# Mutating an antibody Fv against diphthamide biosynthesis protein 3

The target is diphthamide biosynthesis protein 3 from Trypanosomatidae. Its modelled binding site combines hydrophobic and acidic side chains with an exposed stretch of backbone near the C-terminus.

Target sequence: MEEFHYEEVQLSEMTLEDGVLRFPCPCGDLFELLLEDFISGSDVAQCPTCSLTIKVLFSKEEKNHFLALNTVGDVCAAAA

Starting Fv: VH: QITLKESGPTLVKPTQTLTLTCTVSGFSLTDYGVHWIRQPPGKALEWLGVIYSNDFKLYNAAFMSRLTITKDNSKNQVVLTMNNMDPVDTATYYCARYDKPRRSLDYWGQGTLVTVSS VL: DIQMTQSPSSLSASVGDRVTITCKASQDIRYVLAWYQQKPGKAPKLLIYDASNRFTGVPDRFSGSGYGTDFTFTISSLQPEDIATYFCQQIFRAPFTFGQGTKLEIK

In silico complex, binder last:
Amino acid sequence: MEEFHYEEVQLSEMTLEDGVLRFPCPCGDLFELLLEDFISGSDVAQCPTCSLTIKVLFSKEEKNHFLALNTVGDVCAAAA
Amino acid sequence: QITLKESGPTLVKPTQTLTLTCTVSGFSLTDYGVHWIRQPPGKALEWLGVIYSNDFKLYNAAFMSRLTITKDNSKNQVVLTMNNMDPVDTATYYCARYDKPRRSLDYWGQGTLVTVSS
Amino acid sequence: DIQMTQSPSSLSASVGDRVTITCKASQDIRYVLAWYQQKPGKAPKLLIYDASNRFTGVPDRFSGSGYGTDFTFTISSLQPEDIATYFCQQIFRAPFTFGQGTKLEIK
């Protein structure tokens, strides 16, 4: 059965800072998803304080576009 | 038992294309990514790129113009192609399994030395 | 690129000694750092992941700590079989760079 998440959040609503995707948690902390975990296939951000989770929603095209914008420089990204 | 093994030519001439195959056993490429790393003789490890279990790929920008990584999940193979080889590309080439929960390279192949020389 | 700088580049120690190797990242990598052991002519083996967690089958004498940019790898009581080069690697942001290595020898 599917995991229960506090909320489902569009990728466009997440804030990326210093390699971490974040979204406000009701406990006052932030849900976090490491960029490397997102790239490798995770779509779940977790609050380090209260352990609530959110599911990050995106299409394959939205993920590829997001990664193209945020992995430019010293790496070259390609989706199959 | 988890294994990875690199195979391909051990001697390549300058300007030629290198093709290396990583054959894996004991796990599925639909569950784990594979990284390519090289080590020039007596020097540090250099990360080349990765193909993730979901087929997404990242390449080191230093090599991106001449590097391609592909895979065939049903054949348990990951293929590295590097164009326009130069003597400075002489190195031992490794493939390694990416363990997503641990964010680490938990099993490595034995490596294959590729010499680029006339 | 995030640069990983290890120190020392080499060291010599006696069996039973406590050995400490440091790795410094040029940018914050949180805890996303691995340590590897590489014996001459062999592939690296994973020892520590996420800065402080021992990989399966790794003896208790190996440990790691750190967060952010400064990381430490420790062998609590050096054994003869621990002769190797040790590397750190950040897996926080591609390119997933390695430290230059620390060559450990027994006196």

Binder residues are labelled HC (heavy chain) or LC (light chain), and unlabelled residues belong to the target. Numbering is sequential along each chain and follows no antibody scheme. Every structure and binding outcome here comes from prediction rather than measurement.

At the start, CDR-H2 covers the helical residues E36, I39, S40 and L67 and pairs with the backbone of C76 and A78. CDR-H3 reaches L34, D37 and S40, while the light chain meets D18 to V20, E32, D74 and V75. Each trial mutates the template, meaning the best design so far.

## Trial 1: HC F56W

HC F56, in CDR-H2, rests against I39, L67, A77 and A78. With tryptophan there, predicted binding drops sharply. The variant cannot be placed reliably on the target, which suggests that this hydrophobic patch lacks room for the larger ring.

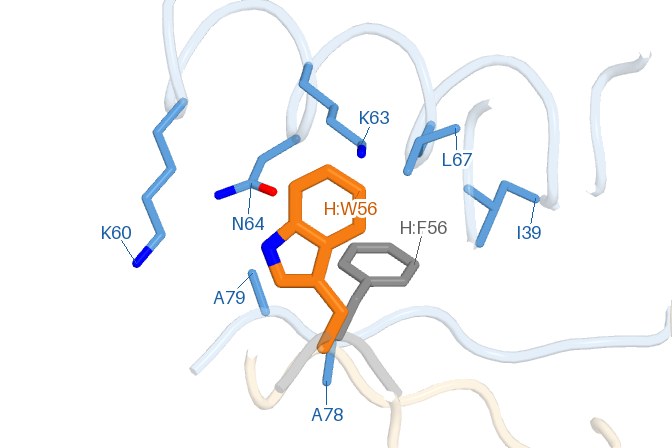
HC F56W overlaid on the template's pose, with the old side chain gray, the new one orange and target residues, including I39, L67 and A78, blue. The close-ups each come from a single predicted structure, whose polar contacts are dashed; some don't hold up in repeat predictions, and the text doesn't count them.

## Trial 2: LC A94S

LC A94, in CDR-L3, touches V75. After the change to serine, the predicted affinity is much lower. No dependable complex emerges, possibly because the added hydroxyl must shed water beside a valine side chain that cannot hydrogen-bond to it.

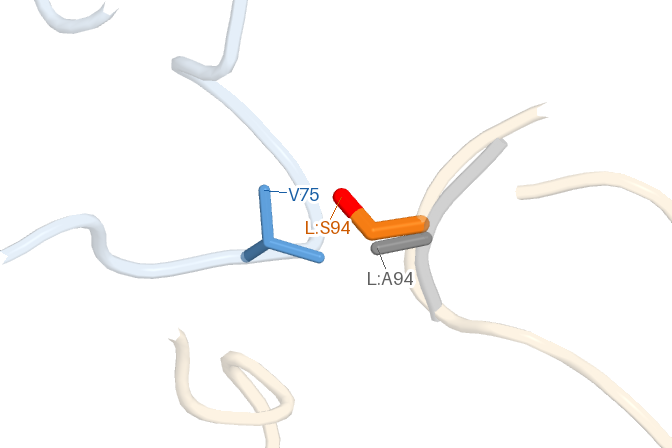
LC A94S beside V75, overlaid on the template's pose.

## Trial 3: HC L58Y/Y59V

In CDR-H2, HC L58 contacts I39 and A77, while HC Y59 lies against C76 and pairs with its backbone. The computed binding outlook is positive, and this becomes the template.

HC Y58 extends its reach to E36 and V75. HC V59 gives up the packing but keeps the backbone bond, which needs no ring, and HC Y98 loses its hydrogen bond to E36. Either mutation could account for the gain.

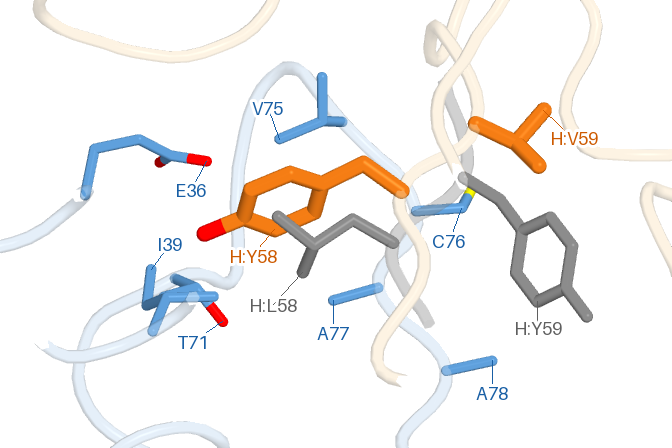
HC L58Y/Y59V with E36, I39, V75, C76 and A77.

## Trial 4: HC N54D/Y58L

HC N54, in CDR-H2, hydrogen-bonds to the backbone of I39. HC Y58, which returns to leucine, touches E36, I39, V75 and A77. Upon these mutations, the complex is predicted to form more readily, so both are carried forward alongside HC V59.

HC D54 only grazes K63 and A80, HC L58 keeps just A77, and packing is lost between HC K57 and A78 and between LC A94 and V75. Attraction between the aspartate and K63 may help, but the contacts do not really explain the result.

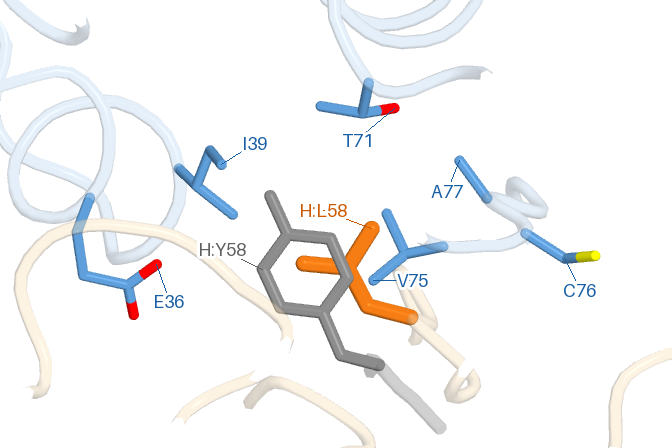
HC Y58L with E36, I39, V75 and A77.

## Trial 5: HC Y98T/LC F92H

HC Y98, in CDR-H3, brushes E36 and S40, and LC F92, in CDR-L3, covers D18, G19, V20 and L34. Modelled binding falls steeply with this pair, leaving no trustworthy pose. A polar histidine may suit that surface less than a phenyl ring does, though the threonine could also be responsible.

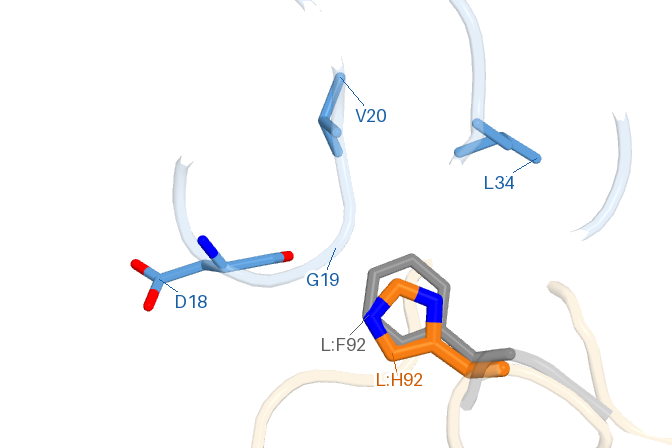
LC F92H overlaid on the template's pose near D18, G19, V20 and L34.

## Trial 6: HC L58K

HC L58 sits against A77. After the swap to lysine, the computed affinity is much lower, and the binding mode is uncertain. A likely cause is the cost of putting a charge among nonpolar neighbours such as I39, V75 and A77.

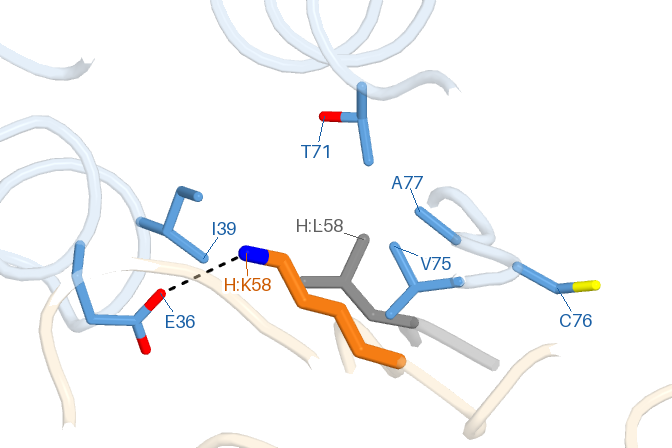
HC L58K with E36, I39, V75 and A77.

## Trial 7: LC Y31L

LC Y31, in CDR-L1, makes only glancing contact with L34. The predicted outlook for leucine is neutral, and the template stays. LC L31 finds no lasting partner, and both HC R103 and LC F92 come away from L34, so those contacts appear to be worth little here.

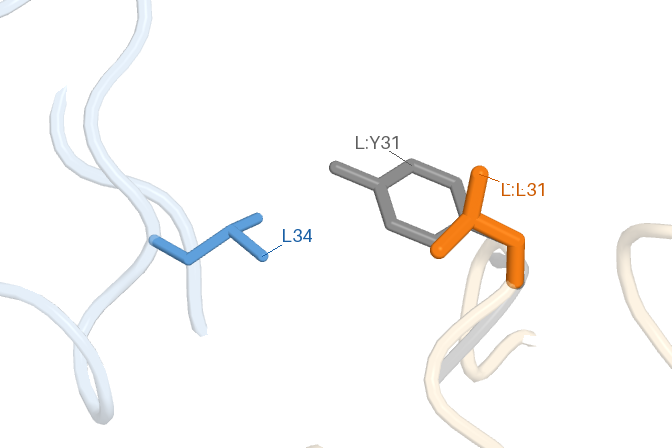
LC Y31L beside L34.

## Trial 8: HC Y52E

HC Y52, in CDR-H2, hydrogen-bonds to E36 and lies across E36, I39 and S40. With glutamate, the complex is expected to form far less readily.

HC E52 still touches I39 and S40 but loses E36, plausibly because a hydrogen-bond donor has become a repelling charge. LC F92 also leaves V20 and L34. New contacts from HC D54 and HC D55 to K60, and from HC F56 to N64, do not compensate.

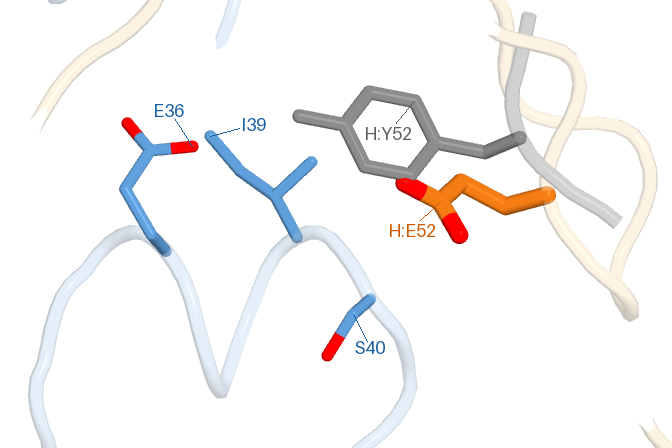
HC Y52E with E36, I39 and S40.

## Trial 9: LC Y31H/F92Y

LC Y31 skims L34, while LC F92 spreads over D18, G19, V20 and L34. Predicted binding goes down when both are changed.

LC H31 has no stable contact and LC Y92 only grazes the surface, although LC R30 picks up L34. Since LC position 31 tolerates leucine, the extra hydroxyl on LC Y92 is the likelier cause, but the trial does not isolate it.

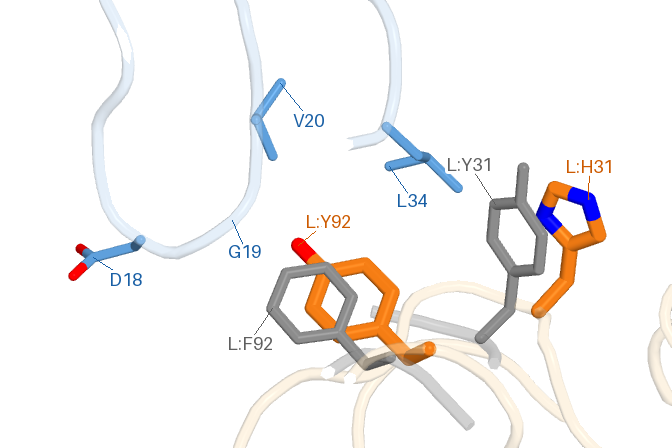
LC Y31H/F92Y with D18, G19, V20 and L34.

## Trial 10: LC I91K/F96S

Both CDR-L3 residues face E36, with LC I91 barely reaching it and LC F96 pressed against it. After the double mutation, the modelled affinity is lower.

LC K91 forms a salt bridge to E36, but LC S96 has no steady contact and HC Y52 stops packing against E36. The lost aromatic cover may outweigh both the ion pair and new packing elsewhere on V20, I39 and N64.

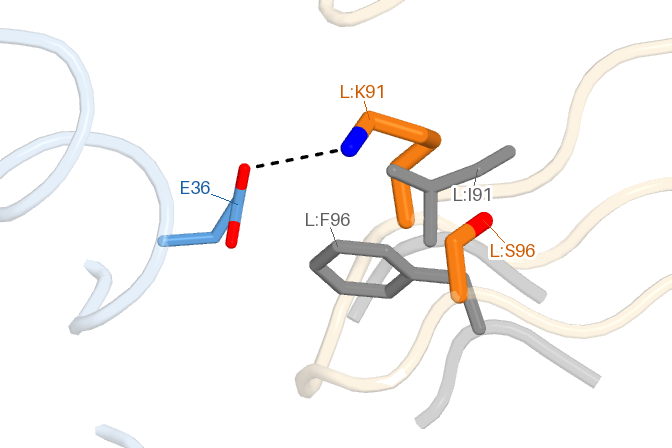
LC I91K/F96S around E36.

## Trial 11: HC Y52R/L58I

HC Y52 bonds to E36 and contacts I39 and S40, and HC L58 touches A77. The computed outlook is strongly negative, with no reliable docking. Arginine might seem a natural partner for E36, but it may not replace the ring's fit, and the branching of isoleucine could add its own penalty.

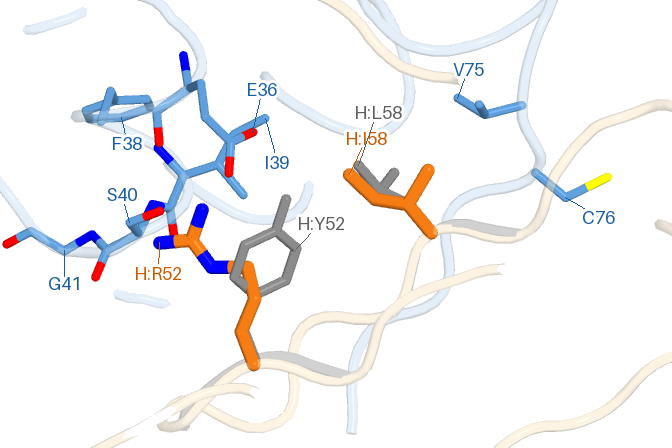
HC Y52R/L58I overlaid on the template's pose near E36, I39, S40 and V75.

## Trial 12: HC Y98L/K100H

In CDR-H3, HC Y98 lightly touches E36 and S40, and HC K100 leans on S40. The mutated complex is predicted to form about as readily, so the template is kept. Both replacements reproduce the old contacts, suggesting some freedom at these positions.

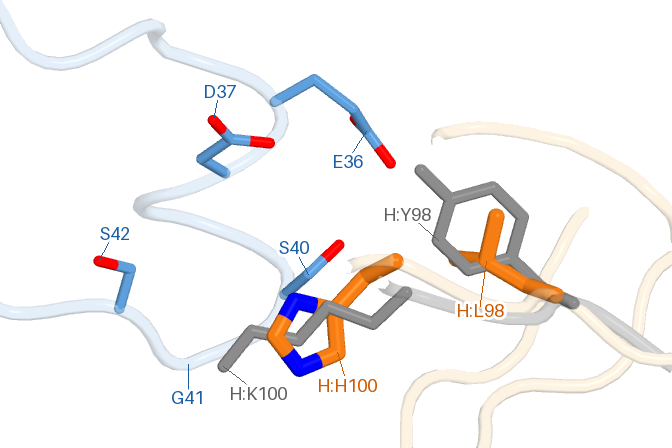
HC Y98L/K100H with E36, D37 and S40.

## Trial 13: HC R103Y

HC R103, in CDR-H3, lies along L34 and forms a salt bridge with D37. With tyrosine, predicted binding goes down.

HC Y103 touches and hydrogen-bonds to D37, HC Y98 regains its bond to E36, and LC R30 reaches L34. These neutral contacts apparently cannot make up for the charge pair on this acidic helix.

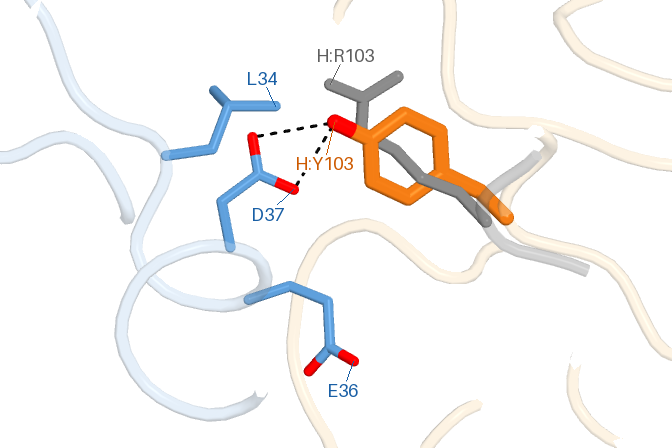
HC R103Y with L34, E36 and D37.

## Trial 14: HC G33N

HC G33, in CDR-H1, has no consistent contact with the target. After mutation to asparagine, the predicted affinity is higher, and the variant becomes the template. HC N33 hydrogen-bonds to S40, so the amide probably helps by spanning a gap that glycine leaves open.

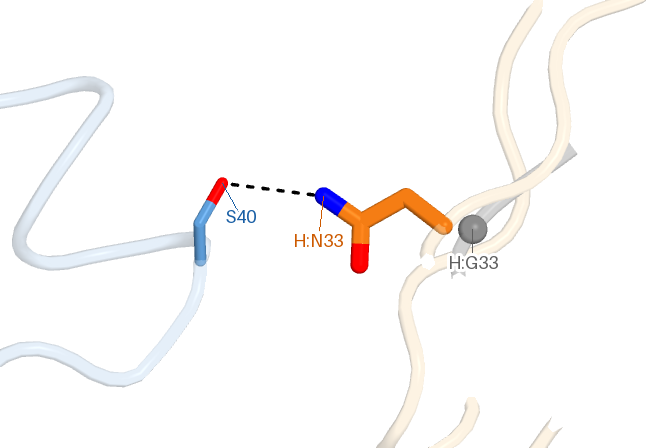
HC G33N beside S40.

## Trial 15: HC L58I/R103S

HC L58 meets A77, while HC R103 engages L34 and D37. The modelled outlook for this pair is strongly negative, and no convincing pose is found. Serine cannot form the D37 salt bridge, but isoleucine also appears in trial 11 and may share the blame.

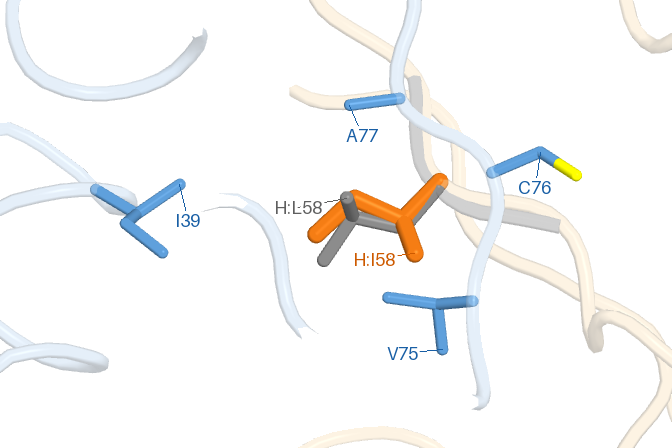
HC L58I overlaid on the template's pose near I39, V75, C76 and A77.

## Trial 16: HC D54N/F56K

HC D54 just reaches K63, and HC F56 nestles among I39, L67, A77 and A78. Upon these mutations, the complex is expected to form far less readily, and its geometry is unresolved. Earlier templates dock with HC N54, so lysine on the hydrophobic patch is the stronger suspect.

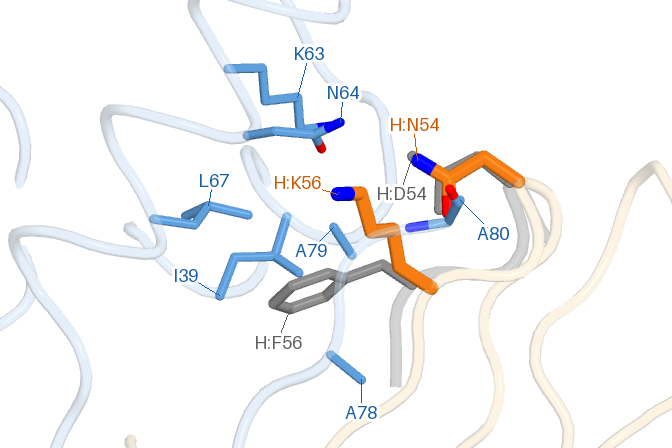
HC D54N/F56K overlaid on the template's pose near I39, K63, L67 and A78.

## Trial 17: HC L58T/LC R30F

HC L58 contacts A77. LC R30, in CDR-L1, forms a salt bridge with E32 while sitting near the like charge of R22. Computed binding goes down with the pair.

HC T58 touches V75 and A77, and LC F30 settles on V20. Losing the salt bridge may cost more than relieving the repulsion saves, though the more polar threonine could contribute.

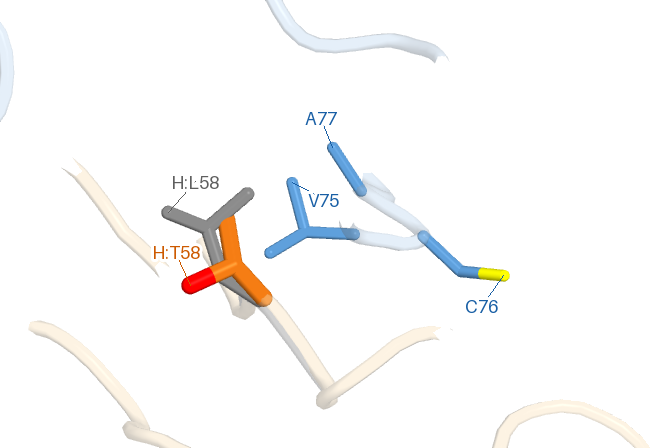
HC L58T with V75, C76 and A77.

## Trial 18: HC L58K

HC L58, still against A77, is changed to lysine in a template that now carries HC N33. The predicted affinity is again much lower.

This time HC K58 forms a salt bridge with E36, while LC D1 loses its packing on D74. The ion pair probably fails to repay the cost of desolvating lysine in mostly nonpolar surroundings.

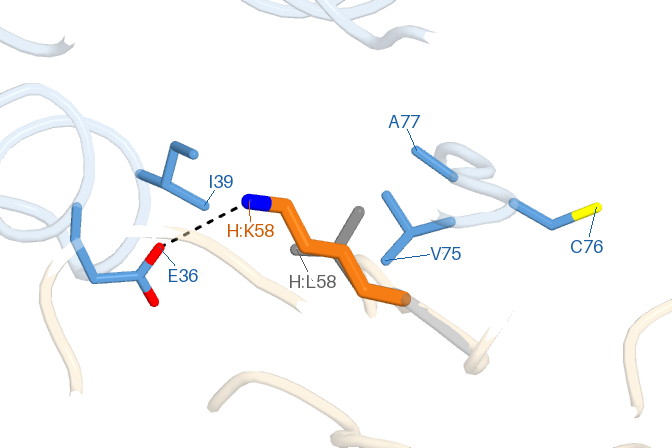
HC L58K with E36, I39, V75 and A77.

## The resulting design

The best design is the one from trial 14, which differs from the start by HC G33N/N54D/Y59V. It is predicted to bind far better than the starting Fv, and its interface is modelled with confidence.

Final Fv: VH: QITLKESGPTLVKPTQTLTLTCTVSGFSLTDYNVHWIRQPPGKALEWLGVIYSDDFKLVNAAFMSRLTITKDNSKNQVVLTMNNMDPVDTATYYCARYDKPRRSLDYWGQGTLVTVSS VL: DIQMTQSPSSLSASVGDRVTITCKASQDIRYVLAWYQQKPGKAPKLLIYDASNRFTGVPDRFSGSGYGTDFTFTISSLQPEDIATYFCQQIFRAPFTFGQGTKLEIK

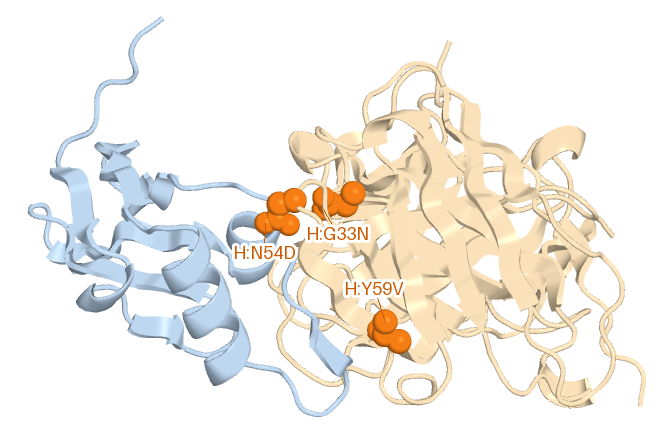
The whole final complex, with the target pale blue, the binder pale orange and the side chains that differ from the start as orange spheres.

## What this target wants

The predictions favor an interface built around CDR-H2. They prefer tyrosine at HC 52, covering I39 and S40 while bonding to E36, and phenylalanine at HC 56 on the I39 and L67 patch. HC 58 does best uncharged, with leucine or tyrosine in the improved designs. HC K57, HC V59 and HC A61 pair with the backbone of A78, C76 and D74, respectively.

Around that core, the models favor asparagine at HC 33 for S40, arginine at HC 103 for D37 and alanine over serine at LC 94. Support for HC D54, HC V59, the LC R30 salt bridge and the rings of LC F92 and LC F96 is less direct, because each changes only in a pair. LC 31, HC 98 and HC 100 tolerate some substitution.

The predictions argue against charges at HC 52, HC 56 or HC 58, and against a larger ring at HC 56. They also caution against judging a mutation by a new salt bridge: both variants that gain one to E36 are predicted to bind worse.